User: The target is an EthD domain-containing protein from Sordariomycetes.

Target sequence: MPATLITAYEPGSNVNLDYYINTHMPRAFAGFQPYCKRWKVVQAAPAPGMEHPFEVMTLAEFDKVEDIWAAYAAEEFKPVAQWIVDDLTNYAQKKPLVWVVDEKGSGPSSS

Starting nanobody, numbered sequentially: DVQLVESGGGLVQAGGSLRLSCAASGFIANALLVYWGRQAPGKGREWVSFIIVESGSTAYASSVKGRFTISRDNAKNTLYLQMNNLKPEDTALYYCAKLYWKGYFPKDDSWGQGTQVTVSS

In silico complex, binder last:
């Protein structure tokens, strides 16, 4: 089943989206190869009466949960992992929350 | 911190079998996964097989799938690797390790000395 690695930045993180999307994420994504299939960055959209628990989230897609852990365990990932941690202060004021979701179902497209 | 001791390596002819053991001297309850890796002569390290601690799910590198079986005995705090149908390319130093959260990012820890497996043709 497809899986997603979610990175979420709470309000007050003040994420520099230009840096994050154009500098941080491309290098991080390269380090997750060949396992990570794609990534997207989403930002909270204003809605009347809605509180937004996160200002920015990254959704990184994998074929299965095990591929996320295989990527982290790979020897060639280790220098990139250190850089990912060190680069945080270049684009955000707070550490993110990170977790994994395993897709348990999906609906058909409405096409 | 956890200390890991690998054993069960040796010299075996191609097609043979070996069973590796990894005894942990501490608790592995905080690990995301526990795994076997190997390093062949002149090559980098690679993971071979792991168990996801919470779910018990297992995974295998494509080069060993169908031939190797990872298991654990939580009561003995021991990780096993059953290696069947061994090939000369399986010759390597085999070691066990754990992956755990350090802050918001997973890290490897607790590599042992390893146990040598040599497969003659």
């Amino acid at each position: 089943m497809p899986a997603t690695l979610i990175t979420a930045y709470e309000p007050g993180s003040n994420v520099n989206l230009d840096y994050y999307i154009n500098t941080h994420m491309p290098r991080a994504f390269a380090g997750f190869q060949p396992y990570c299939k794609r990534w997207k960055v989403v930002q909270a959209a204003p809605a009347p009466g809605m509180e937004h628990p996160f200002e920015v989230m990254t959704l990184a897609e994998f074929d299965k949960v095990e591929d996320i852990w295989a990527a982290y365990a790979a020897e060639e990932f280790k220098p990139v992992a250190q850089w990912i941690v060190d680069d945080l202060t270049n684009y955000a004021q707070k550490k993110p929350l990170v977790w994994v979701v395993d897709e348990k179902g999906s609906g058909p497209s409405s096409s | 911190d956890v200390q890991l001791v690998e054993s069960g390596g040796g010299l075996v002819q191609a097609g043979g079998s070996l069973r590796l053991s990894c005894a942990a001297s501490g608790f592995i309850a905080n690990a995301l996964l526990v795994y076997w890796g190997r390093q062949a002569p002149g090559k980098g390290r690679e993971w071979v097989s792991f168990i996801i601690v919470e779910s018990g799910s297992t995974a295998y590198a494509s080069s060993v799938k169908g031939r190797f079986t990872i298991s654990r005995d939580n009561a003995k705090n021991t990780l096993y690797l059953q290696m069947n149908n061994l090939k000369p390319e399986d010759t390597a130093l085999y070691y066990c390790a754990k992956l755990y959260w350090k802050g918001y990012f997973p890290k490897d820890d607790s590599w042992g000395q390893g146990t040598q497996v040599t497969v003659s043709s």

Advisor: All structures and binding effects here come from computation rather than measurement.

User: What does Leu99 to Trp do in the binder's CDR3?

Advisor: Leu99 only grazes target Trp69 and Tyr72. Computed binding goes down sharply with the mutation. No reliable pose emerges, perhaps because the bulky indole lacks room.

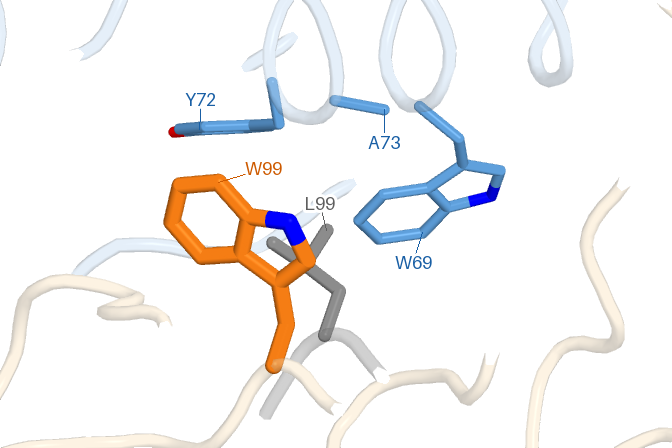
Leu99 to Trp, with the old side chain gray, the new one orange, and target Trp69, Tyr72 and Ala73 blue. Each close-up shows one of several predicted models, with close polar atoms joined by dashes; the text goes by what most predictions agree on, which may be fewer bonds.

User: And Pro106 to Leu, in the same loop?

Advisor: Pro106 rests against target Tyr72. This mutant is a much poorer predicted binder. Its placement is uncertain; proline's rigidity may help shape the loop.

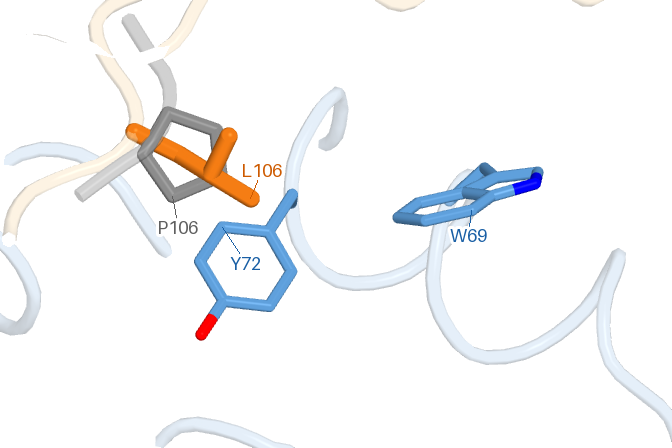
Pro106 to Leu beside target Trp69 and Tyr72.

User: What about Ser57 to Tyr in CDR2?

Advisor: Ser57 lightly touches target Glu66. Predicted affinity is far lower, and there is no dependable pose to show why.

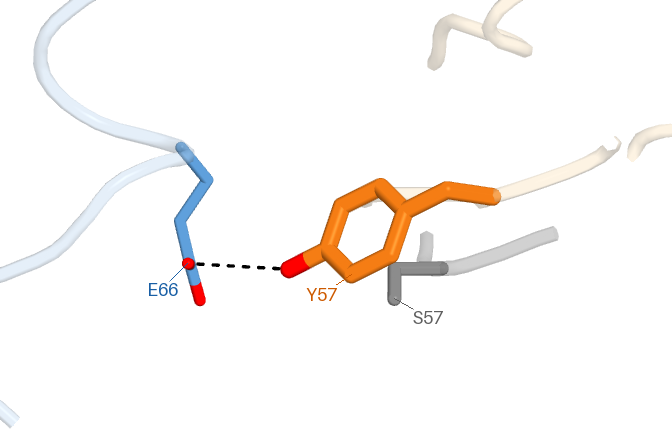
Ser57 to Tyr beside target Glu66.

User: How does Asp108 to Pro fare in CDR3?

Advisor: Asp108 forms a salt bridge with target Lys78. The mutation is expected to reduce affinity, so the starting sequence remains the working design. The pose is unresolved, but losing the charge is a plausible cause.

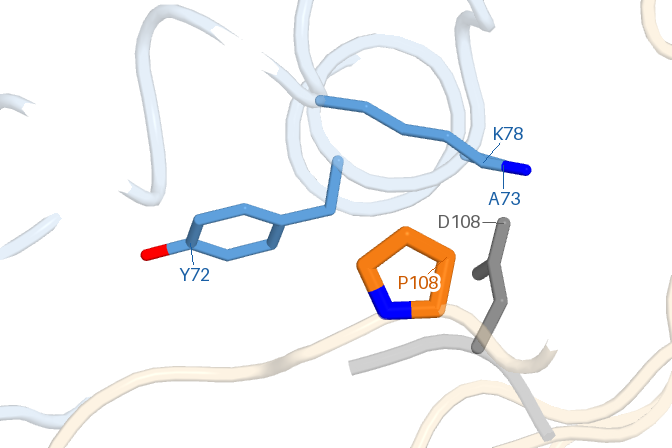
Asp108 to Pro with target Tyr72, Ala73 and Lys78.

User: What happens with Phe105 to Met?

Advisor: This CDR3 ring sits among target Tyr72, Phe77, Ala81, Ile84 and Val85. Computed binding goes up, and the mutant becomes the working design. Met105 keeps all those contacts except Tyr72, while binder Arg45 gains a salt bridge to target Glu75 and binder Tyr104 reaches target Val85. A flexible chain may fit this hydrophobic patch more comfortably than a rigid ring.

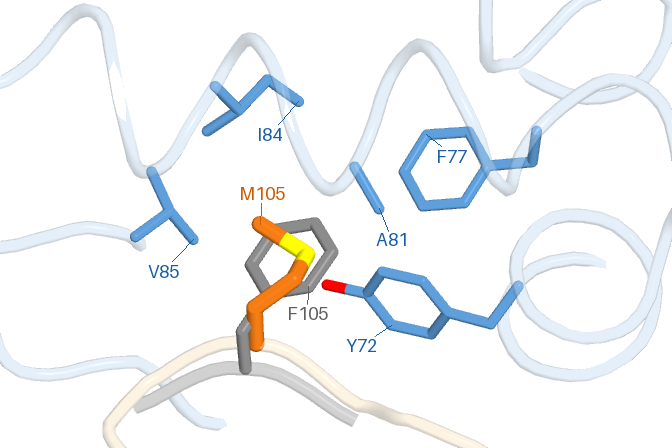
Phe105 to Met among target Tyr72, Phe77, Ala81, Ile84 and Val85.

User: And Tyr104 to Trp together with Asp109 to Gly, both in CDR3?

Advisor: Tyr104 touches target Val85, Leu88, Lys95, Pro96 and Val98; Asp109 has no lasting target contact. Predicted affinity is much higher, and both mutations carry forward. Trp104 retains those neighbors and adds target Ile84, while binder Leu99 meets target Ala73. The larger ring probably covers more nonpolar surface, though the two mutations' contributions cannot be separated.

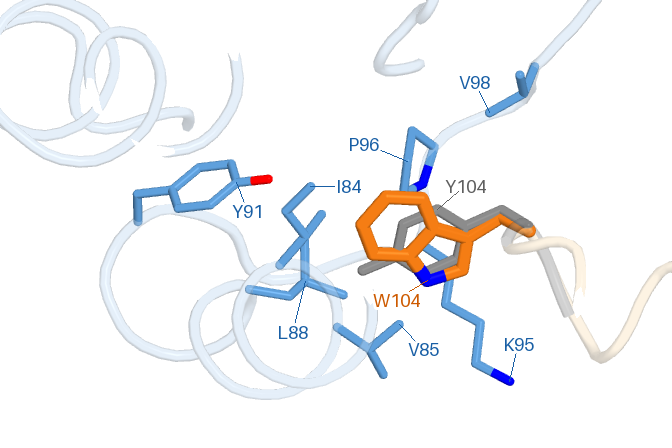
Tyr104 to Trp among target Ile84, Val85, Leu88, Pro96 and Val98.

User: What does Trp104 to Val do?

Advisor: Trp104 spans the target patch running from Ile84 to Val98. Computed binding drops steeply. No convincing pose is found, and valine is probably too short to bridge that surface.

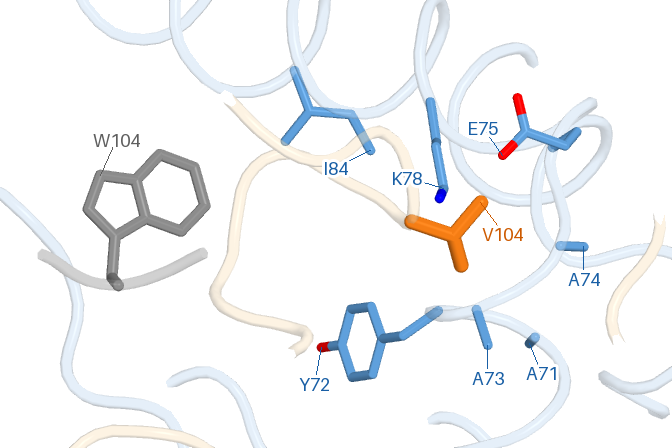
Trp104 to Val, overlaid on the earlier design's pose, with target Tyr72, Glu75, Lys78 and Ile84.

User: How about Leu32 to Phe in CDR1, with Met105 to Leu?

Advisor: Leu32 brushes target Trp69, and Met105 now contacts its whole patch, including target Tyr72. The pair is expected to reduce affinity greatly. Phe32 lies against Trp69, but Leu105 loses target Tyr72 and Phe77, and binder Trp101 trades target Val98 for Tyr72. Either leucine's shorter reach or phenylalanine's bulk could be responsible.

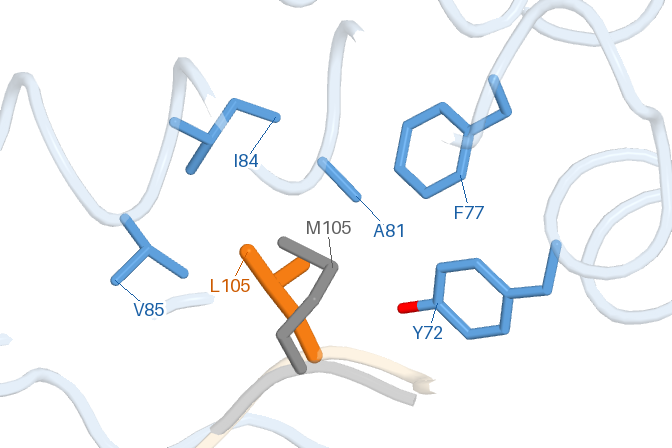
Met105 to Leu among target Tyr72, Phe77, Ala81, Ile84 and Val85.

User: And Trp104 to Met?

Advisor: The indole touches Ile84, Val85 and Leu88 on a target helix, plus Lys95, Pro96 and Val98 beyond it. Methionine makes a far poorer predicted binder. Only the Val85 and Pro96 contacts survive, suggesting that this site needs a broad ring as well as hydrophobicity.

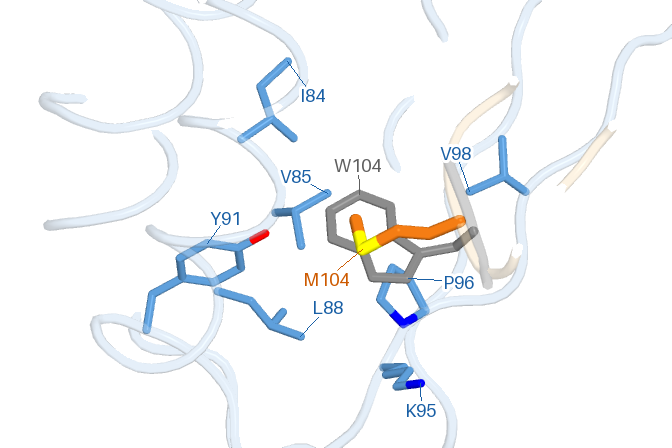
Trp104 to Met among target Ile84, Val85, Leu88, Pro96 and Val98.

User: What about Leu32 to Ile?

Advisor: Leu32 makes only glancing contact with target Trp69. The mutation is expected to enhance affinity and joins the working design. Ile32 settles against Trp69; binder Ala59 regains target Glu66, while binder Leu99 loses target Ala73. Branching nearer the backbone may meet the ring more snugly without adding volume.

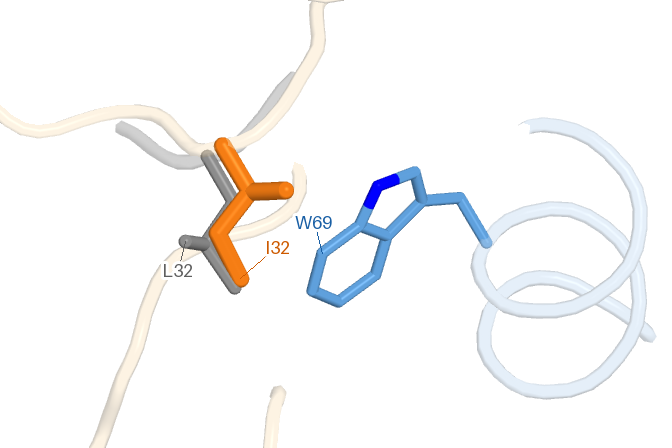
Leu32 to Ile beside target Trp69.

User: What comes of Trp104 to Tyr with Met105 to Arg?

Advisor: These residues cover adjoining hydrophobic patches, sharing target Ile84 and Val85. Predicted affinity is much lower. Tyr104 keeps only target Lys95, Pro96 and Val98, and Arg105 only target Val85. A charge probably suits this nonpolar site badly, though the smaller ring may also contribute.

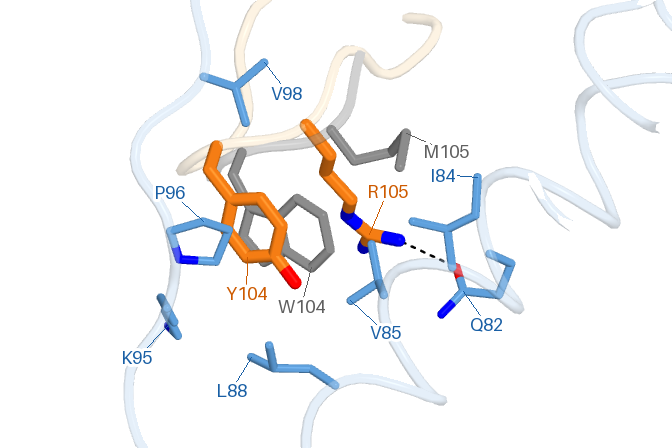
Trp104 to Tyr and Met105 to Arg with target Ile84, Val85, Lys95, Pro96 and Val98.

User: And Trp101 to Phe in CDR3?

Advisor: Trp101 contacts target Trp69 and Val98. Computed binding goes down. Phe101 holds only Trp69, apparently being too small to reach both.

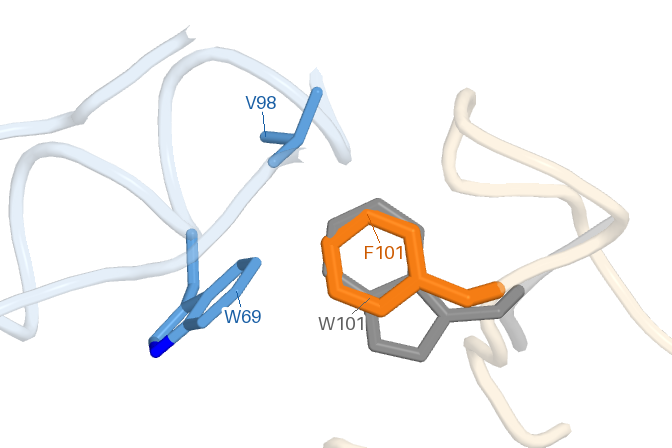
Trp101 to Phe with target Trp69 and Val98.

User: How does Asp108 to Val fare?

Advisor: Asp108 pairs with target Lys78 but also lies near the similarly negative target Glu75. The mutant is a poorer predicted binder. Val108 touches target Ala73, the salt bridge disappears, and binder Arg45 sits near the positive Lys78. As with proline, the result suggests that the salt bridge outweighs any repulsion from Glu75.

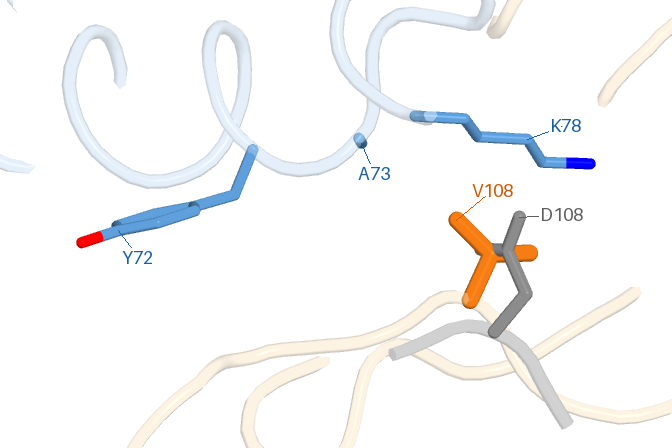
Asp108 to Val with target Tyr72, Ala73 and Lys78.

User: What does Ile32 to Trp do?

Advisor: Ile32 leans on target Trp69. With tryptophan, computed binding falls a long way. Trp32 adds target Tyr72, but binder Leu33 loses Trp69, and binder Phe50 and Ile52 lose target Glu66. The large ring seems to gain contact by displacing its neighbors.

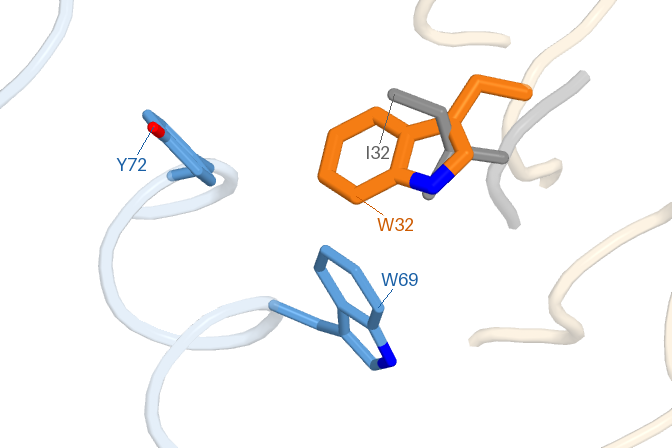
Ile32 to Trp beside target Trp69 and Tyr72.

User: And Ile32 to Trp combined with Leu33 to Phe?

Advisor: Both CDR1 residues touch target Trp69. Predicted affinity is far lower than the working design's. Trp32 again reaches target Tyr72, which binder Met105 loses, and Phe33 contacts target Ala73 instead of Trp69. Trp32 alone is already costly, and Phe33 does not rescue it.

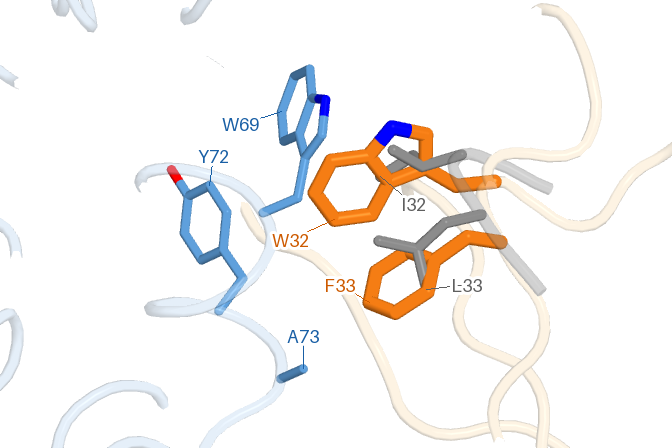
Ile32 to Trp and Leu33 to Phe with target Trp69, Tyr72 and Ala73.

User: What about Pro106 to Trp?

Advisor: Pro106 still rests on target Tyr72. This mutation is expected to reduce affinity substantially. Trp106 touches target Tyr72 and Phe77, while binder Met105 loses both. Since leucine also fares badly here, a compact, rigid proline probably helps position its neighbors.

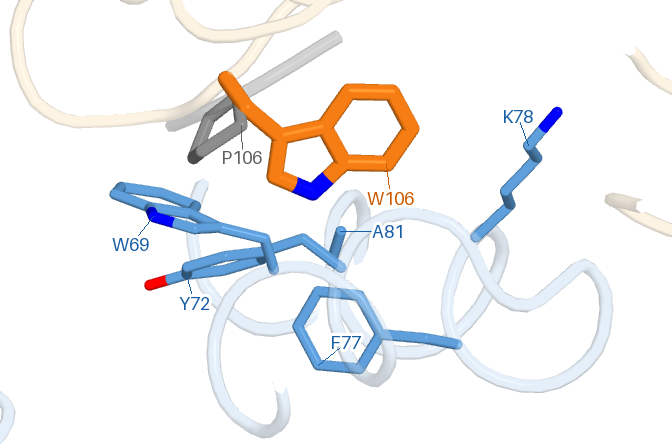
Pro106 to Trp with target Tyr72, Phe77 and Ala81.

User: Which design comes out best overall?

Advisor: The working design with Leu32 to Ile, Tyr104 to Trp, Phe105 to Met and Asp109 to Gly. It is a far better predicted binder than the starting nanobody, with a confidently modelled interface.

Final sequence: DVQLVESGGGLVQAGGSLRLSCAASGFIANAILVYWGRQAPGKGREWVSFIIVESGSTAYASSVKGRFTISRDNAKNTLYLQMNNLKPEDTALYYCAKLYWKGWMPKDGSWGQGTQVTVSS

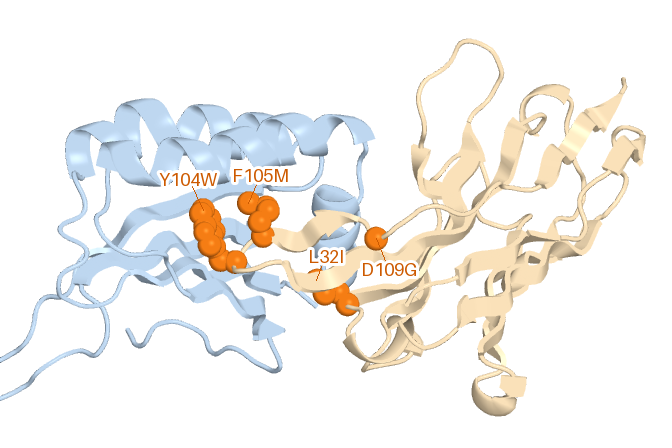
The final complex, with the target pale blue, the binder pale orange and the mutated side chains as orange spheres.

User: What does this target want from a binder?

Advisor: The predictions favor closely fitted hydrophobic side chains. In CDR3, that means a broad tryptophan at 104 spanning target Ile84 to Val98, a flexible methionine at 105 among target Tyr72, Phe77 and Val85, proline at 106, and tryptophan at 101 bridging target Trp69 and Val98. An aspartate at 108 complements target Lys78.

In CDR1, they favor isoleucine at 32 against target Trp69, which binder Leu33, Phe50 and Ile52 also contact. Binder Gly109 is retained, but its own contribution is unknown.

They argue against shrinking binder positions 101 or 104, removing the charge at 108, adding bulk at 32, 57, 99 or 106, and probably placing a charge at 105. A larger side chain can gain contacts of its own while costing its neighbors more valuable ones.